Designing a minibinder against a Lactobacillaceae type II toxin-antitoxin system RelE/ParE family toxin

Target sequence: MVYEVVPSNQVRRYLKKLKERPLKQTFVTIIYDLIANTPTAGNQKKGDLAGIYVRSFKYKGTQYRIAYTITTQRLVLLLIAGTHENFYQQLRSYLSENHTLSN

Starting binder: QNEEEEDEEFVNLFIKRARRYIERNGIEEAAKSLRRLLFFMITIFDGDRKEFRKLVKKLKKRFRKEFGDLGSKFVKLIEEYLDEAVKEIQ

The two are predicted to dock like this:
């Protein structure tokens, strides 16, 4: 049960700007090994973020997070990635700009 | 030497993903899925084509070793998709 993954432009730009190759590699492993194989094992959000999953990991003492949704076509859509700092504020801003949150 | 270990981890990721896709969807779909992963990686590792070529060389060797004749077909499909992806980002 392997899901296809479509990263948003935010995720692509965020990962491109990272300076450390091992951190980029860790993100790719989390996305294409863990999220793509077991997307429902992520932390399912509630309330105004219902339907969104978040997967977290630590690298050199910093906590990183990836927000994503699962579509009906066995597709994972990656919404944002970043550090834990202001992550949910950034997620809500992203969703508002892309009209993913309801009215 | 640390770079060699990191490259091997990437190669193992590609092999693991390819094996799962071949088991579930067949080699054509596995090649397409890995093409998308390779294109994504070229994008985020921008500007280091020498290192990426080294990675791809290791990947081809592993596919041929671990999948036999099927691996050779898989490598040919990946090479076609990889050439397309490199042209698109230039």
């Amino acid at each position: 049960m392997v899901y296809e993954v479509v990263p948003s432009n935010q995720v692509r730009r965020y990962l491109k700007k990272l300076k450390e190759r091992p951190l980029k590699q860790t993100f790719v492993t989390i996305i294409y090994d863990l999220i793509a194989n077991t997307p429902t094992a992520g932390n399912q959000k509630k309330g105004d973020l219902a339907g969104i999953y978040v997967r977290s990991f630590k690298y050199k003492g910093t906590q990183y997070r990836i927000a994503y949704t699962i579509t009906t076509q066995r597709l994972v859509l990656l919404l944002i990635a970043g550090t834990h700092e202001n992550f949910y504020q950034q997620l809500r801003s992203y969703l508002s700009e892309n009209h993913t949150l309801s009215n | 030497q640390n770079e060699e270990e990191e490259d091997e981890e990437f190669v193992n990721l590609f092999i693991k993903r390819a094996r799962r896709y071949i088991e579930r969807n067949g080699i054509e779909e596995a090649a397409k899925s890995l093409r998308r992963l390779l294109f994504f990686m070229i994008t985020i590792f921008d500007g280091d084509r020498k290192e990426f070529r080294k990675l791809v060389k290791k990947l081809k060797k592993r596919f041929r070793k671990e999948f036999g004749d099927l691996g050779s077909k898989f490598v040919k499909l990946i090479e076609e998709y990889l050439d397309e992806a490199v042209k698109e980002i230039q």

All structures and binding effects here are inferred by computation rather than observed.

1. Problem: How do R36->K and F40->H, in binder helix 2, affect recognition of the target? Solution: Predicted recognition suffers, and the starting design remains the incumbent. R36 forms a salt bridge with target E4, while F40 lies against target P7, R12, L15 and Y32. The variant has no reliable pose. Histidine may be too polar for this patch, but neither substitution is isolated.

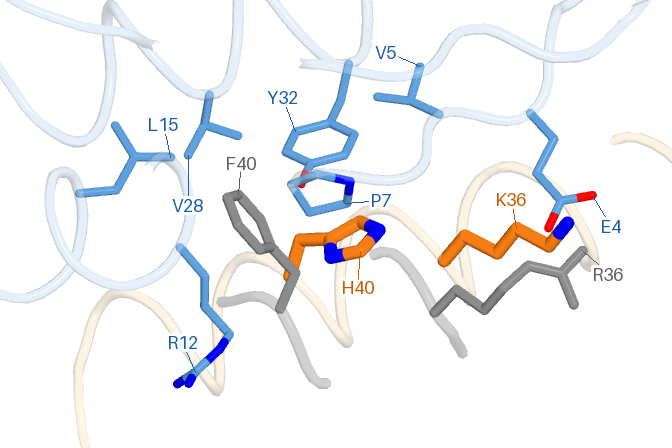
R36->K and F40->H near target E4, P7, L15 and Y32, with old side chains gray, new ones orange and target residues blue. In every panel, a dashed line is a polar contact in that particular model; only those that persist from model to model count as bonds in the text.

2. Problem: Does F10->L, in helix 1, improve binding? Solution: Yes, it is a predicted improvement and becomes the incumbent. Phenylalanine touches target Q25 and V28, whereas leucine keeps only Q25. The contacts do not explain the gain, though a smaller side chain may fit more easily.

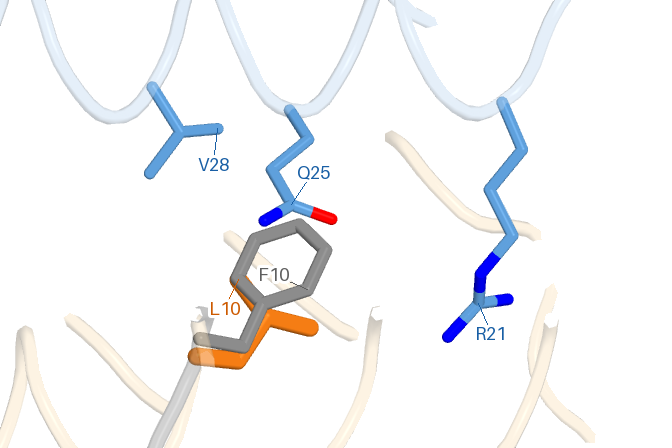
F10->L with target R21, Q25 and V28.

3. Problem: Would you expect K16->R, in helix 1, to help engage the target? Solution: No, modelled engagement seems unaffected, so K16 stays. Both side chains form a salt bridge with target D33, suggesting that either positive group serves.

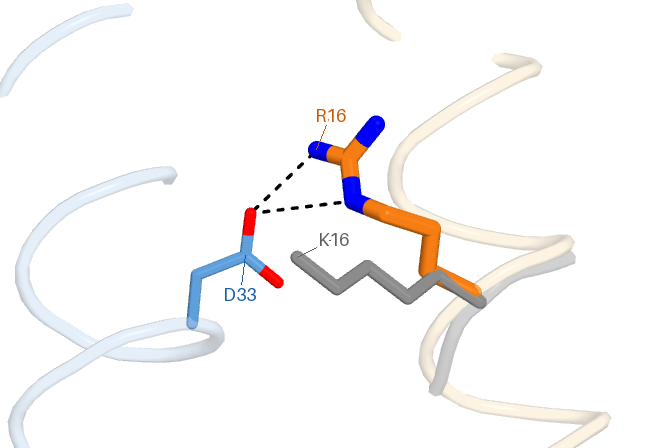
K16->R with target D33.

4. Problem: Does I44->M, in helix 2, weaken or strengthen binding? Solution: It greatly weakens predicted binding and is dropped. Isoleucine rests on target L15 and makes a backbone hydrogen bond with target K24. With methionine, no dependable pose emerges. The site probably prefers a compact, branched shape to a long, flexible one.

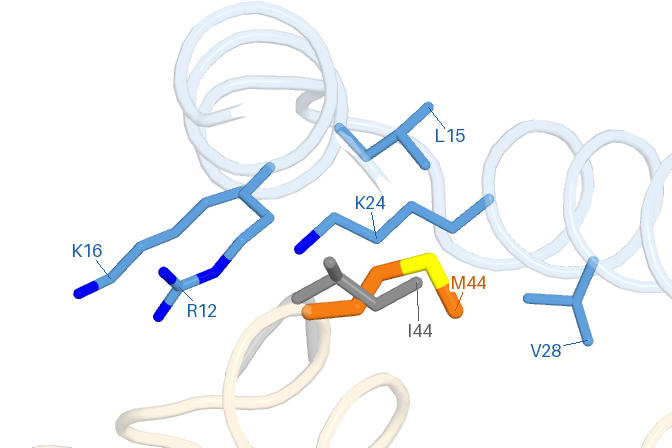
I44->M with target L15, K24 and V28.

5. Problem: What does L13->F, in helix 1, do to recognition? Solution: Recognition is predicted to suffer, so L13 stays. Leucine touches target V28 and Y32, while phenylalanine touches V28 and T29. Binder R17 gains a salt bridge to target D33, but binder K16 loses its own, and R17 releases the target Y3 backbone. The larger ring may shift the helix.

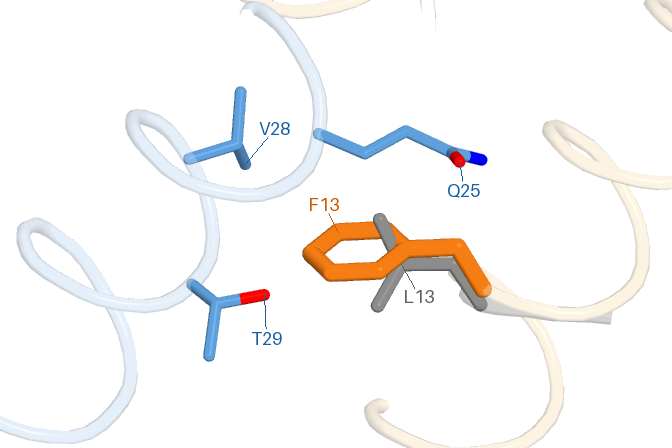
L13->F with target Q25, V28 and T29, the old binder superimposed on the new pose.

6. Problem: Is the R24->L variant, in helix 1, an improvement? Solution: No, computed binding is neither better nor worse, and the incumbent stands. Arginine leans on target M1, while leucine only grazes M1 and V2. The arginine contact seems dispensable.

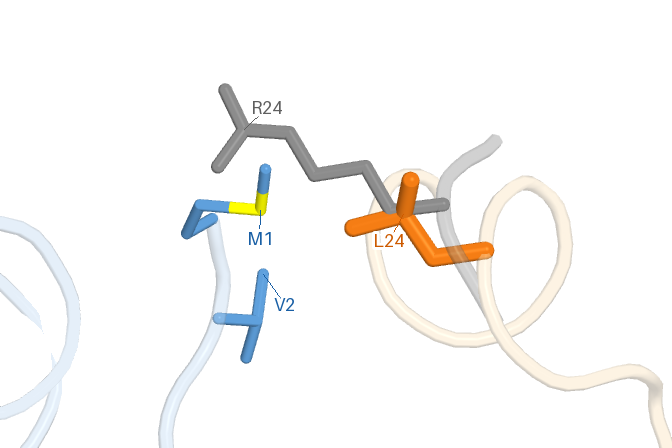
R24->L with target M1 and V2.

7. Problem: Should R17->E in helix 1, with D46->R in the loop after helix 2, help engagement? Solution: No, they should hinder it, and both are dropped. R17 lies on target Y32, hydrogen-bonds to the target backbone at Y3 and Y32, and pairs with target E4. Glutamate instead brings negative charge near target D33. D46 pairs with target K16, whereas arginine finds no lasting partner. Either charge reversal could be responsible.

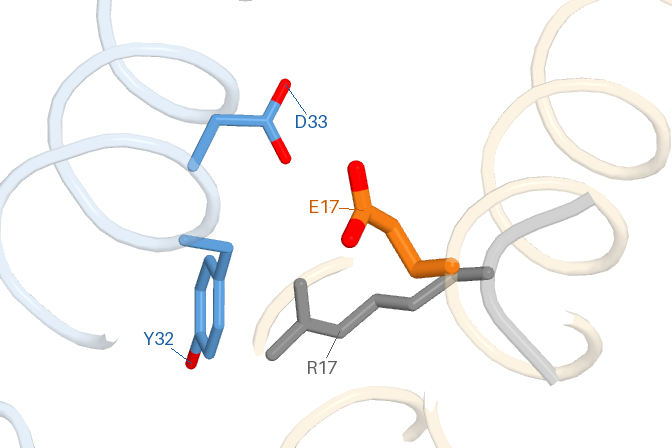
R17->E with target Y32 and D33, the old binder superimposed on the new pose.

8. Problem: Do R20->K and R24->A, in helix 1, weaken or strengthen binding? Solution: Neither; predicted binding is steady, and the incumbent stays. R20 touches target V2, pairs with D33 and hydrogen-bonds to N37, while lysine merely brushes V2 and N37. Alanine gives up target M1. These arginine contacts apparently contribute little overall.

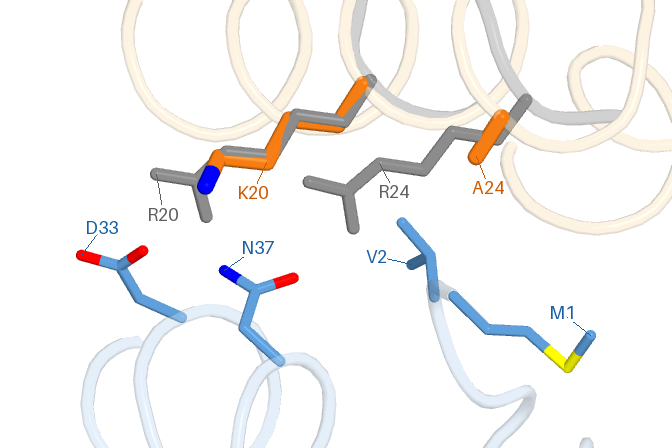
R20->K and R24->A with target M1, V2, D33 and N37.

9. Problem: How does R24->G affect recognition? Solution: Modelled recognition looks essentially the same, so glycine is not adopted. The contact with target M1 disappears, again suggesting that this helix 1 side chain matters little.

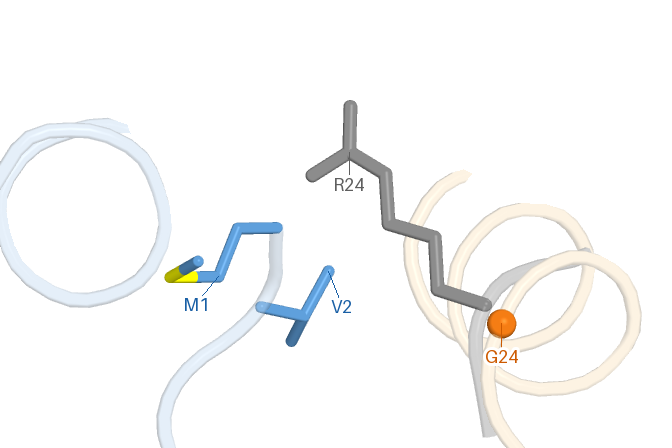
R24->G with target M1 and V2.

10. Problem: Does L37->F, in helix 2, represent an improvement? Solution: No, predicted binding is about level, and L37 stays. Both residues sit against target Y32, where there seems to be room for either hydrophobic shape.

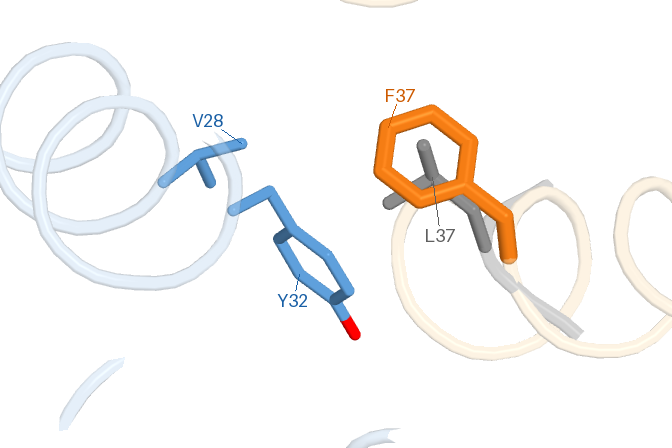
L37->F with target V28 and Y32.

11. Problem: Would you expect F40->Y, in helix 2, to help engagement? Solution: No, it should hinder engagement severely, and F40 stays. Phenylalanine nestles among target P7, R12, L15 and Y32, but tyrosine yields no trustworthy pose. Its added hydroxyl may be crowded or buried without a partner, consistent with the histidine-containing design 1.

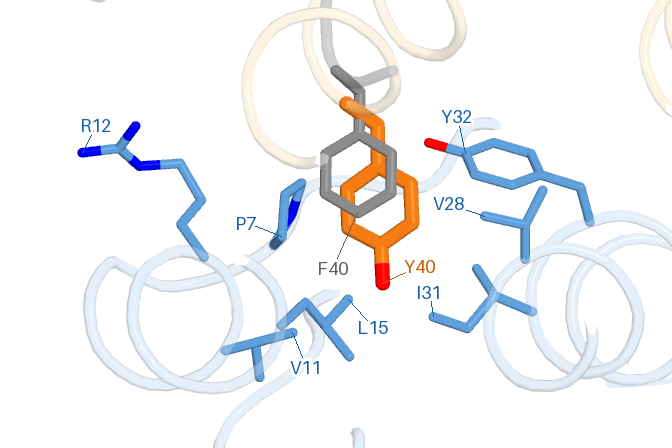
F40->Y with target P7, R12, L15 and Y32.

12. Problem: Does R20->Y, in helix 1, weaken or strengthen binding? Solution: It strengthens predicted binding and joins L10 in the incumbent. Arginine's polar links to target D33 and N37 give way to a ring lying on target M1 and V2. Covering these nonpolar residues plausibly outweighs the losses, which include binder R17's bond to the target Y3 backbone.

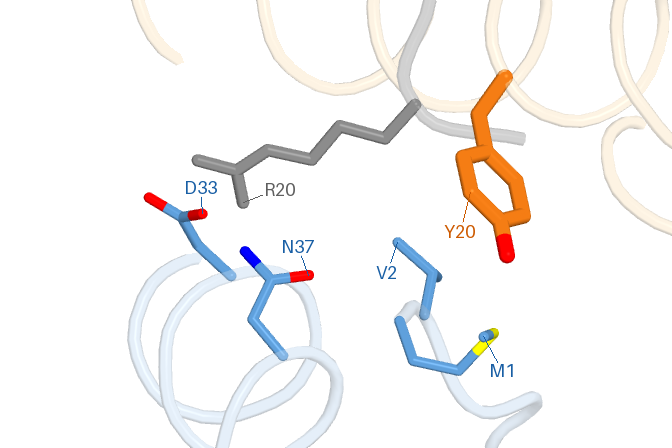
R20->Y with target M1, V2, D33 and N37.

13. Problem: What do E6->Y in helix 1 and F45->Y in helix 2 do to recognition? Solution: Computed recognition suffers, and the pair is dropped. E6 touches target P22 and Q25, whereas Y6 keeps only P22. Y45 retains target R21 but trades contact with K24 for a hydrogen bond to Q25. Binder E3 gains a salt bridge to target R21, while binder R17 and S33 lose target E4. Neither substitution can be blamed individually.

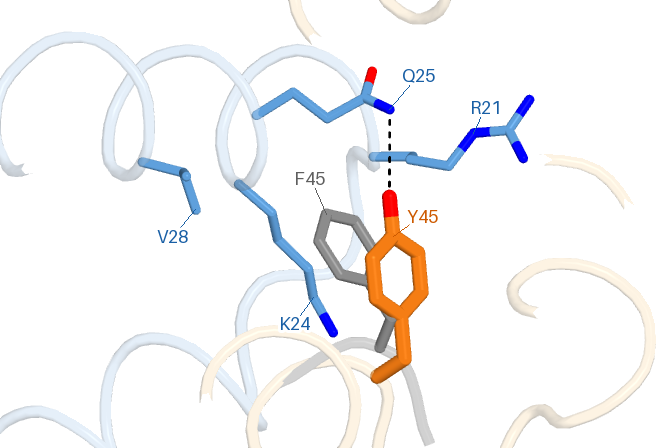
F45->Y with target R21, K24, Q25 and V28.

14. Problem: Does E6->Y with R24->N, both in helix 1, improve binding? Solution: Yes, the predicted improvement is large, and both enter the incumbent. Y6 keeps target P22, reaches Y59 and makes a backbone hydrogen bond with Q25. Position 24 has no persistent contact before or after. Binder E3 gains target R21 and binder L13 gains target V28, although R17 and S33 again lose target E4. The ring's reach is a plausible cause, but the credit belongs to the pair.

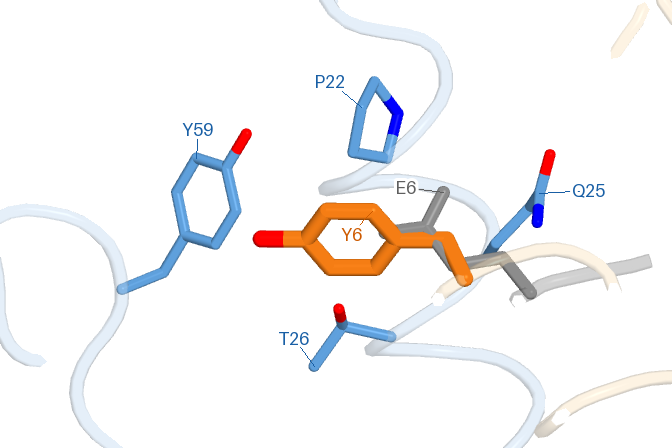
E6->Y with target P22, Q25, T26 and Y59.

15. Problem: Should K16->R in helix 1, with T43->I in helix 2, help engagement? Solution: No, they should hinder it greatly, and neither is kept. R16 preserves the salt bridge to target D33. Threonine rests on target R12, whereas isoleucine only skims target K16. Binder Y6 also loses target Y59. Design 3 points suspicion toward position 43.

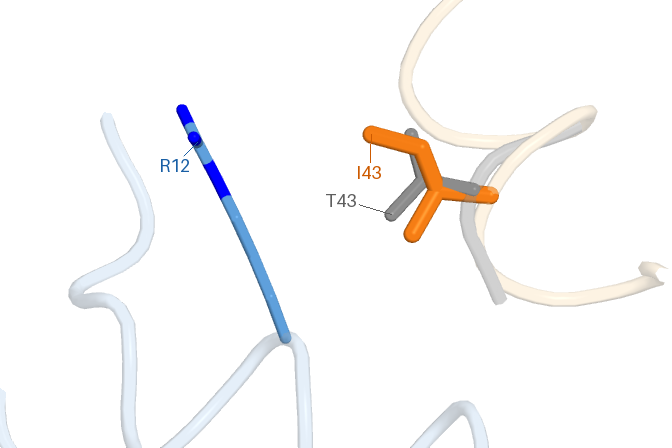
T43->I with target R12.

16. Problem: Does T43->I alone weaken or strengthen binding? Solution: It sharply weakens predicted binding, so T43 stays. Isoleucine scarcely reaches target R12 and K16, and binder Y6 again loses target Y59. This substitution suffices for the drop, perhaps because a larger, nonpolar group suits these charged neighbours poorly.

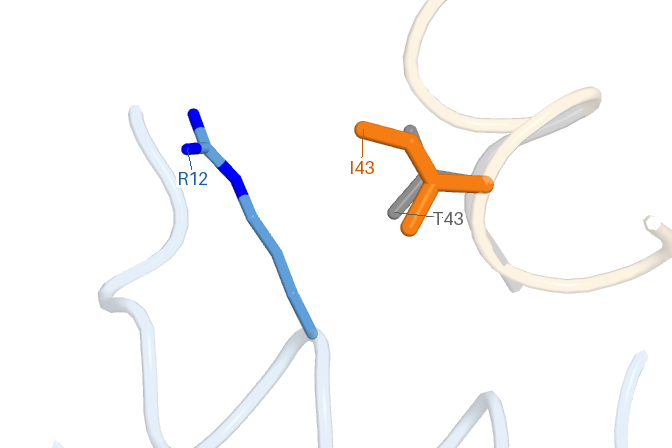
T43->I with target R12.

17. Problem: How do L70->K and L82->V, in helix 4, affect recognition? Solution: Modelled recognition suffers badly, and both are dropped. Neither position holds a contact with the target before or after, yet binder E51 loses its backbone hydrogen bond with target R21. Replacing the leucines may disturb the binder's own fold, though the contacts cannot establish this.

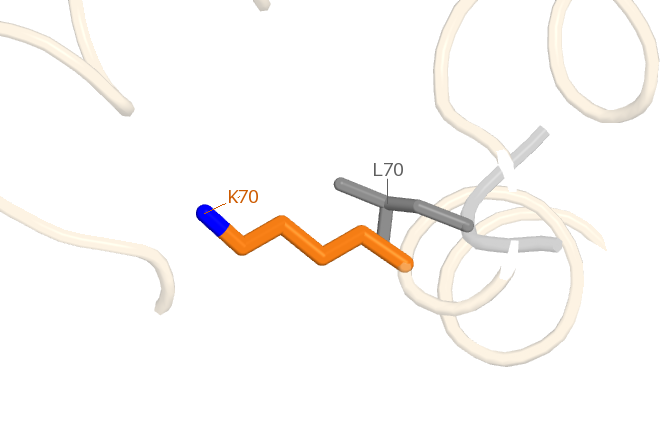
L70->K, with no target residue near enough to draw.

18. Problem: Is D46->E, in the loop after helix 2, an improvement? Solution: No, it is a predicted regression, and D46 stays. Both acids form a salt bridge with target K16, but binder Y6 loses target Y59 and its backbone bond with Q25. The longer side chain may nudge the whole binder.

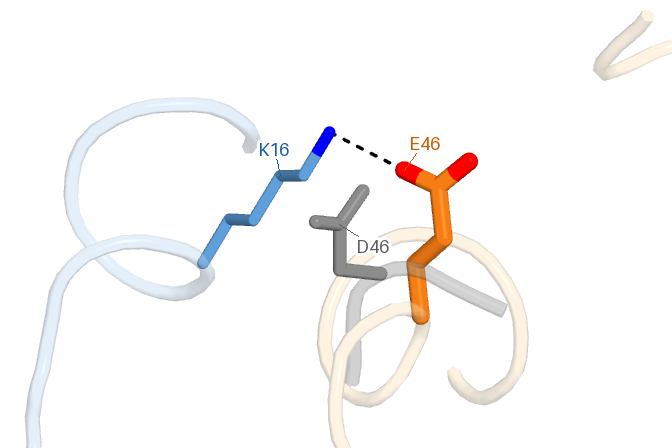
D46->E with target K16.

The best is design 14, carrying E6->Y, F10->L, R20->Y and R24->N. Its predicted binding is far better than the starting design's, and its interface is modelled with confidence.

Final binder: QNEEEYDEELVNLFIKRARYYIENNGIEEAAKSLRRLLFFMITIFDGDRKEFRKLVKKLKKRFRKEFGDLGSKFVKLIEEYLDEAVKEIQ

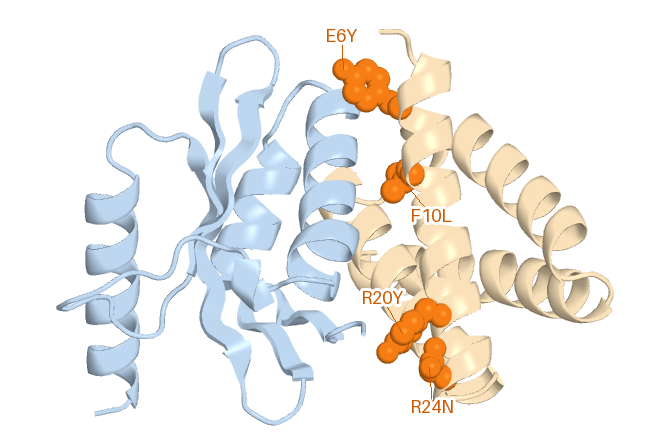
The final complex, with the target pale blue, the binder pale orange and side chains changed from the start as orange spheres.

The predictions favor a closely fitted hydrophobic centre: binder F40 against target P7, L15, V28 and Y32, branched I44 on target L15, and leucines at 10 and 13 near target V28. Binder position 37 accepts leucine or phenylalanine. At the edges they favor Y20 over target M1 and V2, and Y6, in the company of N24 and F45, against target P22 and Y59. Position 24 otherwise appears tolerant.

Around this centre, the favored binder places acidic E3 and D7 by target R21, short D46 by target K16, and small, polar T43 by target R12. It offers a positive residue at 16 to target D33, R36 to target E4, and R17 to target Y32. The predictions argue against tyrosine at 40, methionine at 44, isoleucine at 43, phenylalanine at 13 and glutamate at 46. They also disfavor reversing the charges at 17 and 46 together, or pairing lysine at 70 with valine at 82.